Scientist: The target is a bacterial putative toxin-antitoxin system toxin component of the PIN family: MLKVVLDTNVIVSGLNFPTSNPAKILLLVASGEIANLTSIHILNETKRILVDKFCWKGNEVEAAEVWLKTFSKSVNPKGRITVIDDESDNRILECAIEGQADFIISGDHHLTDLENYQGIKIVNPATFLALMTRLDEA

The starting minibinder is: DESERRRREFKEAYQELAREYLRLLRAGGDEEDIERVKSALQRAFKLLIRSGPPVAAEFIESFLRSL

The predicted pose of the binder on its target:
Amino acid sequence: MLKVVLDTNVIVSGLNFPTSNPAKILLLVASGEIANLTSIHILNETKRILVDKFCWKGNEVEAAEVWLKTFSKSVNPKGRITVIDDESDNRILECAIEGQADFIISGDHHLTDLENYQGIKIVNPATFLALMTRLDEA
Amino acid sequence: DESERRRREFKEAYQELAREYLRLLRAGGDEEDIERVKSALQRAFKLLIRSGPPVAAEFIESFLRSL
């Protein structure tokens, strides 16, 4: 089973836009076809963005957290990664390393421009979904 | 514990509903059936918000039986 780390904005987009590529990825997570790895940083940042930018109410944010914890495995990164200027992107990388992810799924060009980090592939949602289609054909 | 058991029951129900939606999308199923299952996923999440895991699971299980 493929193990992935979803960037915070992929999670937020999937929760807010049901027909989007991020939403299709959340569907794959919920179905059990892929394993989602997360961390307290990703969960907290997701909650903050849902409140601050999408005006979700407290009970809505709590339900999103329950959903994410239900369908994700939490990891607790031991080391700090500082390879990128953006601290949030570094937290994504360290989650992926600690969880031994196969993919990081992000729409952030700063992450996707790396293409690969220590054997972990970094792709946007559309590219990931295309790869899943090819794997099904094999 | 009771809370973990309720979450697990919700997980299993929601996962089955998600698998049914994927099956319909991949098979090119009837648009009405696809929309019904999509709406059920959305309603299940709203029930999780309003009423918690057991109520959401119960709705999902009832919906799946109606298929």

Colleague: All structures and binding effects here are computed estimates that only experiments could confirm.

Scientist: What does Gln15→Asn do in the binder's first helix?

Colleague: It is predicted to impair binding severely. Gln15 rests against the target's Ser31, and with Asn the binder cannot be placed reliably. The amide survives but sits one carbon closer to the backbone, so reach may matter.

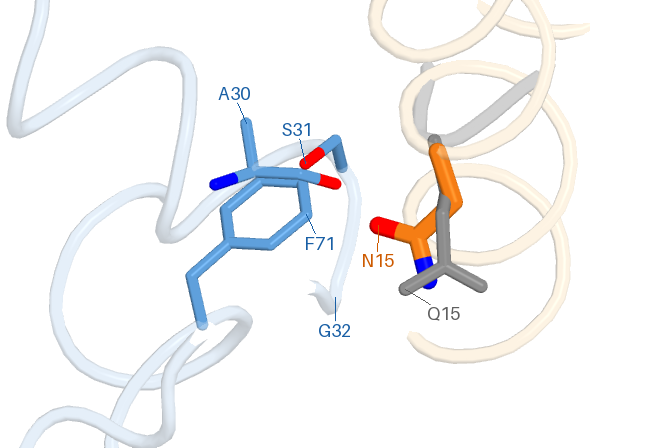
Gln15→Asn, with the old side chain gray, the new one orange, and target Ala30, Ser31, Gly32 and Phe71 blue. These views use one predicted model apiece and draw its polar contacts as dashes; only those that persist from model to model count as bonds in the text.

Scientist: And Phe45→Leu, in the second helix?

Colleague: That variant scores far below the starting design. Phe45 touches the target's Trp56, Ala63, Ala64 and Trp67, while Leu keeps only Trp67. The binder's Ile49 also loses target Asn59.

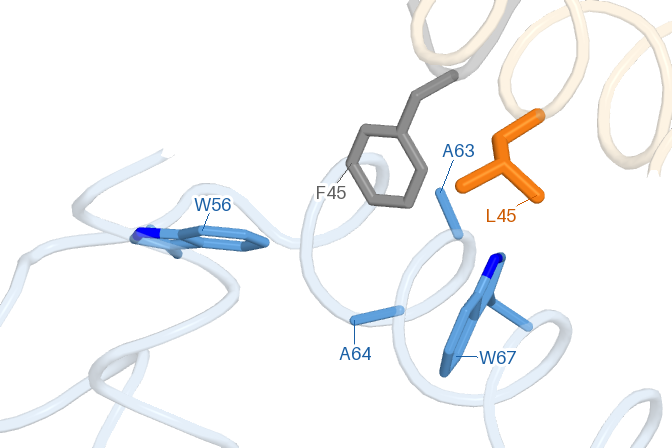
Phe45→Leu beside target Trp56, Ala63, Ala64 and Trp67.

Scientist: How about Arg26→Thr in the first helix?

Colleague: It is predicted to bind much worse, with no dependable bound structure. Arg26 forms salt bridges with the target's Glu33 and Asp136, an acidic pair that short, neutral Thr presumably cannot engage as well.

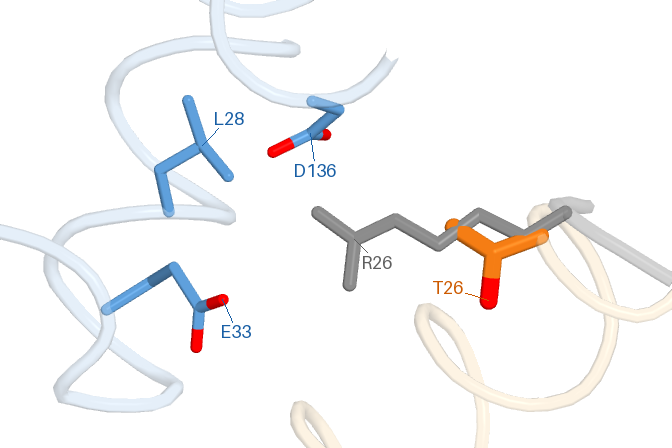
Arg26→Thr with target Leu28, Glu33 and Asp136.

Scientist: What happens with Arg7→Glu, early in that helix?

Colleague: It scores below the starting design. Arg7 lies against the target's Thr70, whereas Glu finds no lasting contact, perhaps because it offers less hydrocarbon surface for packing.

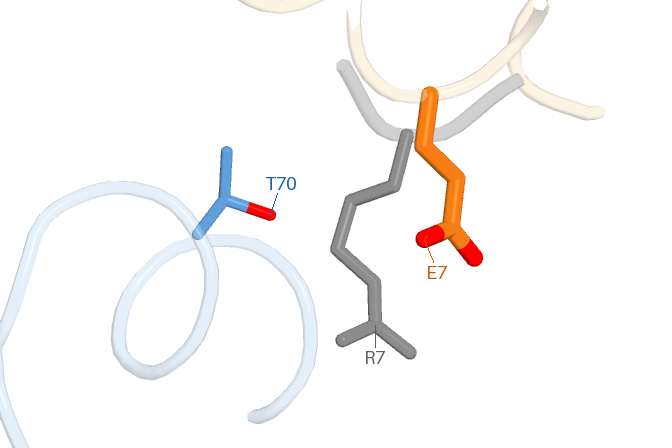
Arg7→Glu near target Thr70.

Scientist: And Ala18→Tyr, further along?

Colleague: Predicted binding is far worse, and the binder's placement becomes uncertain. Ala18 fits against the target's Ala30 and Ser31, where there is probably no room for a ring.

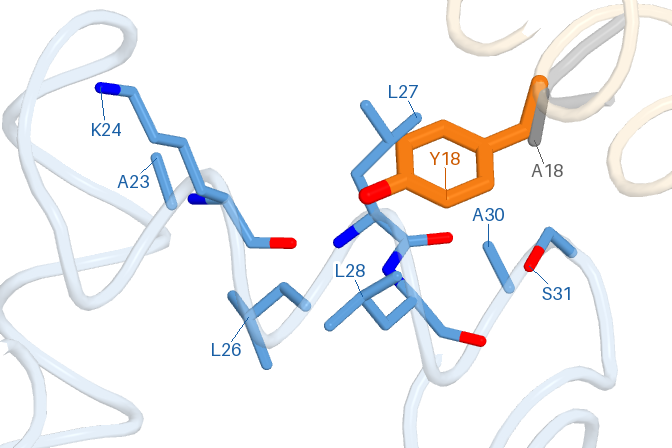
Ala18→Tyr overlaid on the earlier pose, near target Leu27, Leu28, Ala30 and Ser31.

Scientist: What about Phe10→Ser, also in the first helix?

Colleague: The edit is predicted to impair binding greatly. Phe10 meets the target's Trp67, and small, polar Ser holds no steady contact, suggesting that this aromatic surface needs covering. Binder Lys11 gains a hydrogen bond to the backbone of target Thr70, but the second helix loses target Val66 and Asn59.

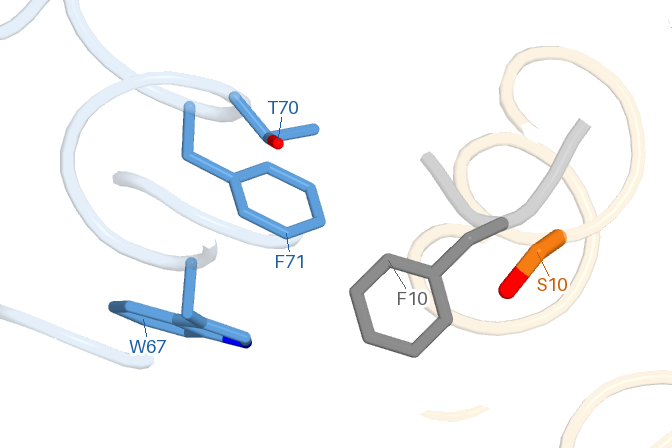
Phe10→Ser facing target Trp67, Thr70 and Phe71.

Scientist: Back in the second helix, how does Phe45→Met fare?

Colleague: It scores about level with the starting design, so Phe stays. Like Leu, Met keeps only target Trp67, and binder Ile49 again loses target Asn59. The contacts therefore don't explain why Met is tolerated and Leu is not, though Met's flexibility might help.

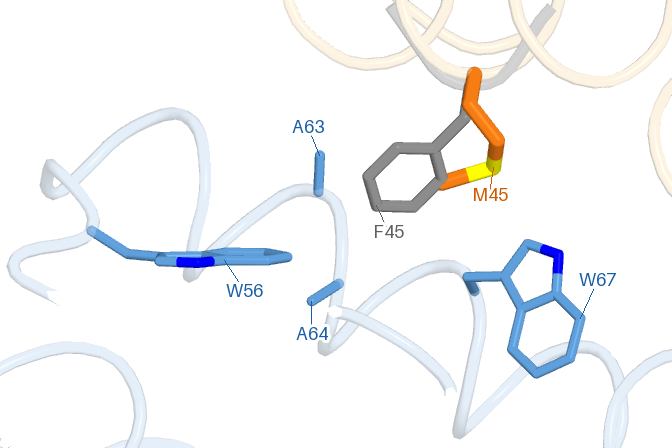
Phe45→Met among target Trp56, Ala63, Ala64 and Trp67.

Scientist: And Leu22→Ile in the first helix?

Colleague: This variant is predicted to bind worse. Both side chains touch the target's Leu27 and Leu28, but the binder shifts, losing Arg26's salt bridge to target Asp136 and Leu48's contact with target Val66. Ile branches closer to the backbone, which may alter how the helix sits.

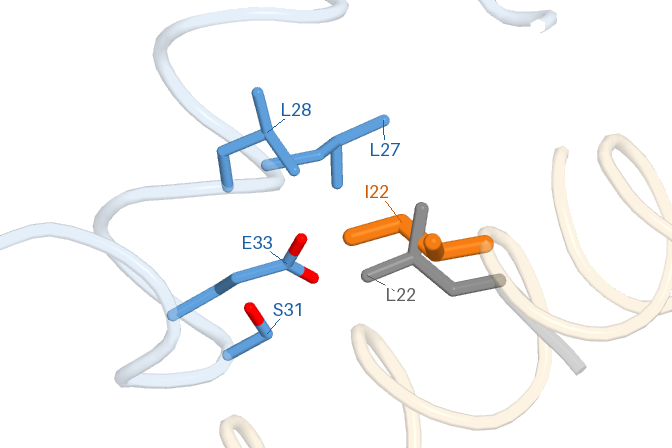
Leu22→Ile with target Leu27, Leu28, Ser31 and Glu33.

Scientist: What about Leu22→Asn?

Colleague: It scores far below the starting design and yields no trustworthy pose. A polar amide is probably a poor partner for the target leucines that Leu22 covers.

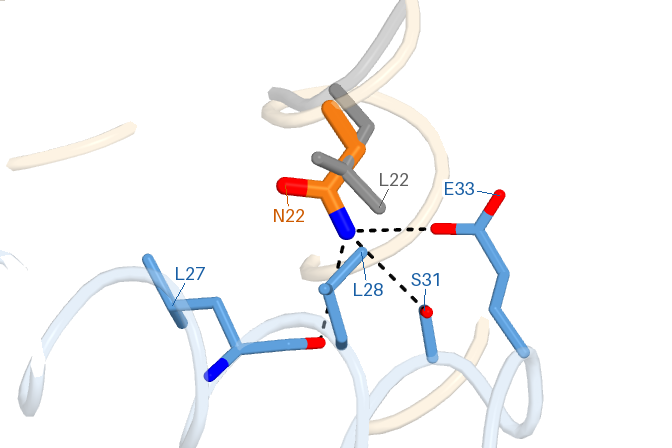
Leu22→Asn near target Leu27, Leu28, Ser31 and Glu33.

Scientist: How does Ile49→Met do in the second helix?

Colleague: It is predicted to improve binding, giving the best design so far. Ile49 touches the target's Asn59, Glu60 and Ala63. Met keeps the latter two and makes a backbone hydrogen bond to Asn59. Its unbranched chain may settle more easily here, although binder Phe45 loses target Ala63 and binder Leu48 loses target Val66.

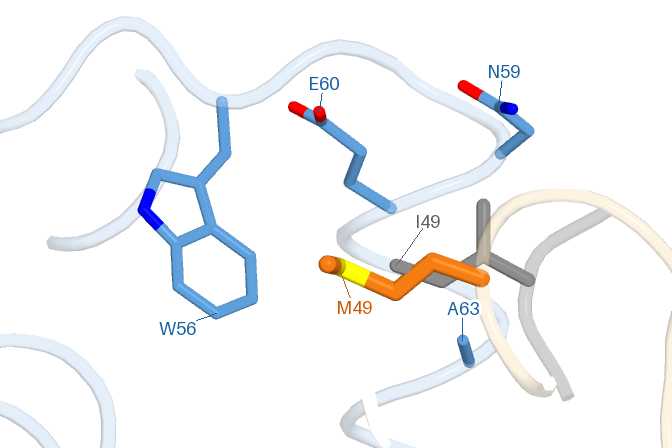
Ile49→Met beside target Trp56, Asn59, Glu60 and Ala63.

Scientist: With Met49 kept, what does Leu22→Phe do?

Colleague: The variant scores far above the best design so far and replaces it. Phe retains the target's Leu27 and Leu28 and also reaches Lys24 and Ser31. Binder Tyr14 and Leu41 now meet target Leu27, and Met49 meets target Trp56. The broad nonpolar ring seems to fill this patch more fully and help seat both helices.

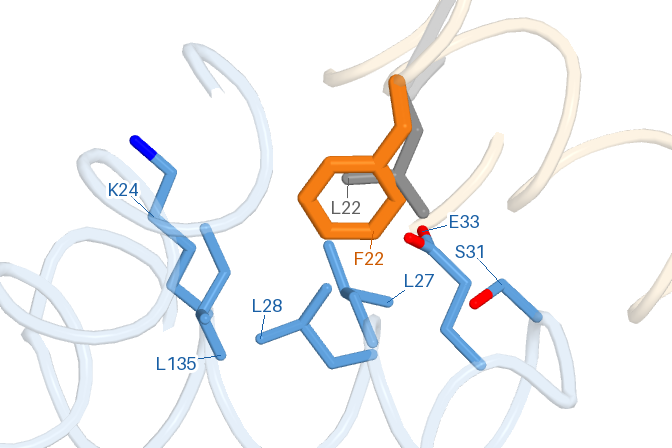
Leu22→Phe with target Lys24, Leu27, Leu28 and Ser31.

Scientist: On that design, what about Arg19→Thr, one helical turn away?

Colleague: It is predicted to impair binding, so Arg stays. Arg19 lies against the target's Ser31 and hydrogen-bonds to its backbone. Thr only grazes that residue, probably for lack of length, and binder Gln15 loses its hydrogen bond to the backbone of target Ala30.

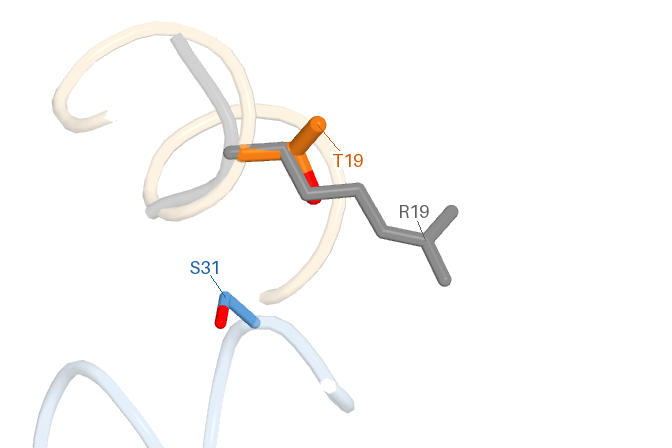
Arg19→Thr next to target Ser31.

Scientist: What if Arg7→Ile and Tyr14→Phe in the first helix come with Leu48→Phe in the second?

Colleague: Together they are predicted to improve binding, and all three are carried forward. Arg7, by this stage, touches target Val66, while Ile7 touches Thr70. Phe14 keeps the target's Leu27, Ala30, Trp67 and Phe71 without Tyr's hydroxyl. Phe48 adds target Val66 to Leu's contacts with Ala63 and Trp67. Binder Arg50 gains a salt bridge to target Glu60, while Met49's backbone hydrogen bond disappears. Greater nonpolar character may suit this face, but no single edit can take the credit.

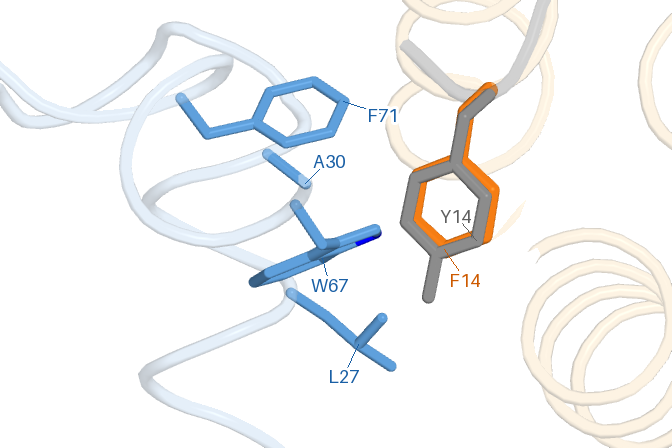
Tyr14→Phe among target Leu27, Ala30, Trp67 and Phe71.

Scientist: And Phe22→Glu in the first helix, with Phe45→Val and Arg50→Lys in the second?

Colleague: That combination scores far below the best design so far, with no reliable placement. Glu puts a charge where Phe22 covers target leucines, Val is smaller than the ring touching target Leu15 and Trp67, and Lys changes the partner of target Glu60. Any of these could contribute.

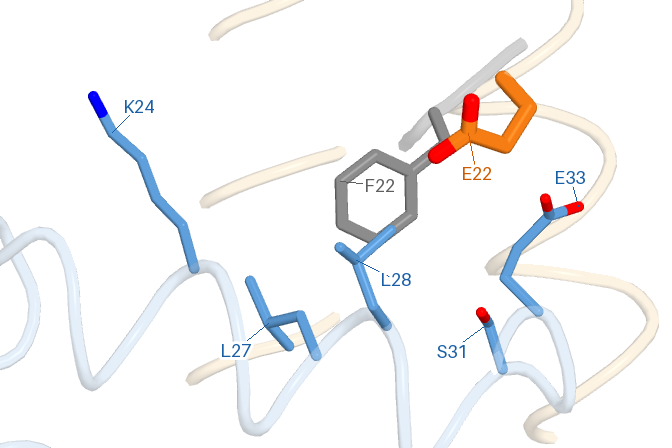
Phe22→Glu near target Lys24, Leu27, Leu28 and Glu33.

Scientist: How about Lys11→Leu, Arg19→His and Phe22→Leu, all in the first helix?

Colleague: This variant is predicted to bind far worse, and its pose is unresolved. Lys11 had been lying along the target's Thr70 and Phe71, and His may not reach the backbone of target Ser31 as Arg does. Leu22 undoes a large predicted gain, making it a likely contributor, though the effects cannot be separated.

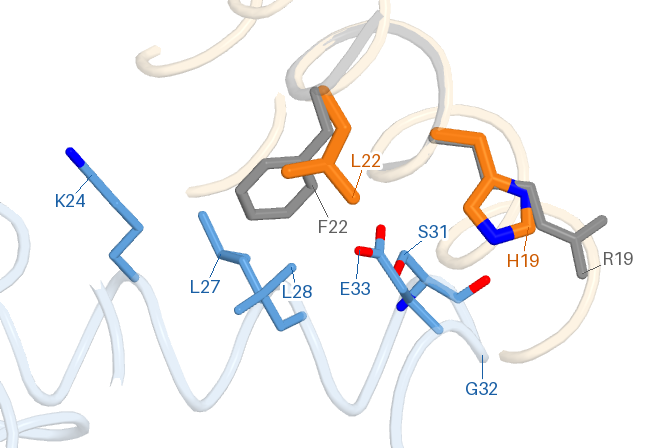
Phe22→Leu and Arg19→His overlaid on the earlier pose, with target Lys24, Leu27, Leu28 and Ser31.

Scientist: What do Lys11→Phe and Tyr21→Val in the first helix do alongside Gln42→Ile in the second?

Colleague: They are predicted to impair binding sharply. Before the edits, Lys11 touches target Thr70 and Phe71, Tyr21 target Leu27, and Gln42 target Pro18. Phe might crowd its site or Val fall short, but without a credible bound structure the cause stays open.

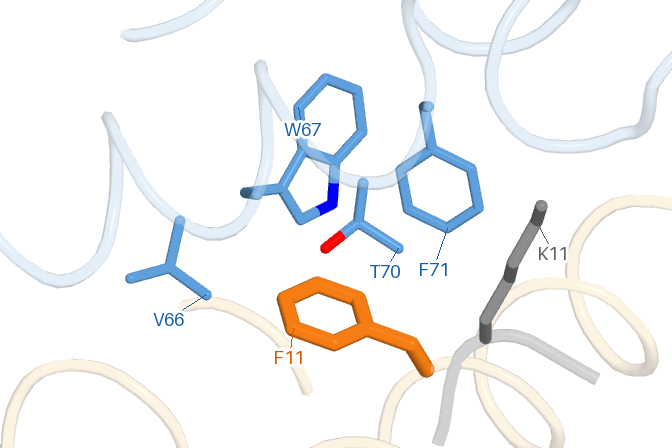
Lys11→Phe beside target Val66, Trp67, Thr70 and Phe71.

Scientist: Which design comes out best overall?

Colleague: The one carrying Arg7→Ile, Tyr14→Phe, Leu22→Phe, Leu48→Phe and Ile49→Met. It has a confidently modelled interface and is predicted to bind far better than the start.

Its sequence is: DESERRIREFKEAFQELAREYFRLLRAGGDEEDIERVKSALQRAFKLFMRSGPPVAAEFIESFLRSL

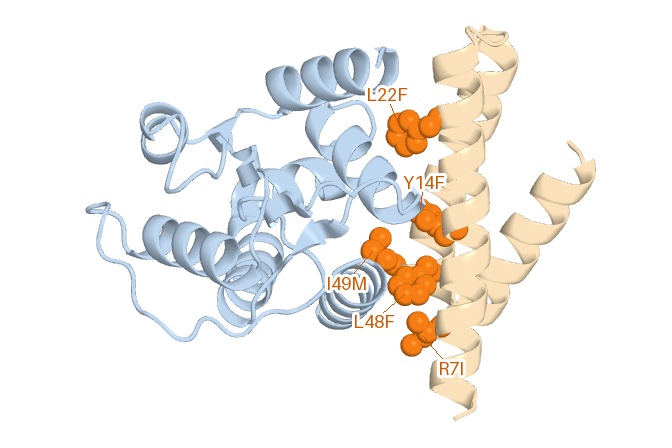
The final complex, with the target pale blue, the binder pale orange and side chains that differ from the start as orange spheres.

Scientist: So what does this target want from a binder?

Colleague: The predictions favor nonpolar cover on two target patches. At Leu27 and Leu28, binder position 22 does best with Phe, with Tyr21 and Leu41 alongside. Around target Trp67, they favor the binder's Phe10 and either Phe or Met at 45, with Met49 nearby. Ile7, Phe14 and Phe48 are supported only as a set.

They also favor long polar side chains on the binder: Gln15 and Arg19 to reach the target backbone at Ala30 and Ser31, and Arg26 to pair with target Glu33 and Asp136. Binder position 18 probably needs to stay small. The predictions argue against shortening those polar side chains, and against Glu at 7, Ser at 10, Leu at 45, and Ile or a polar residue at 22.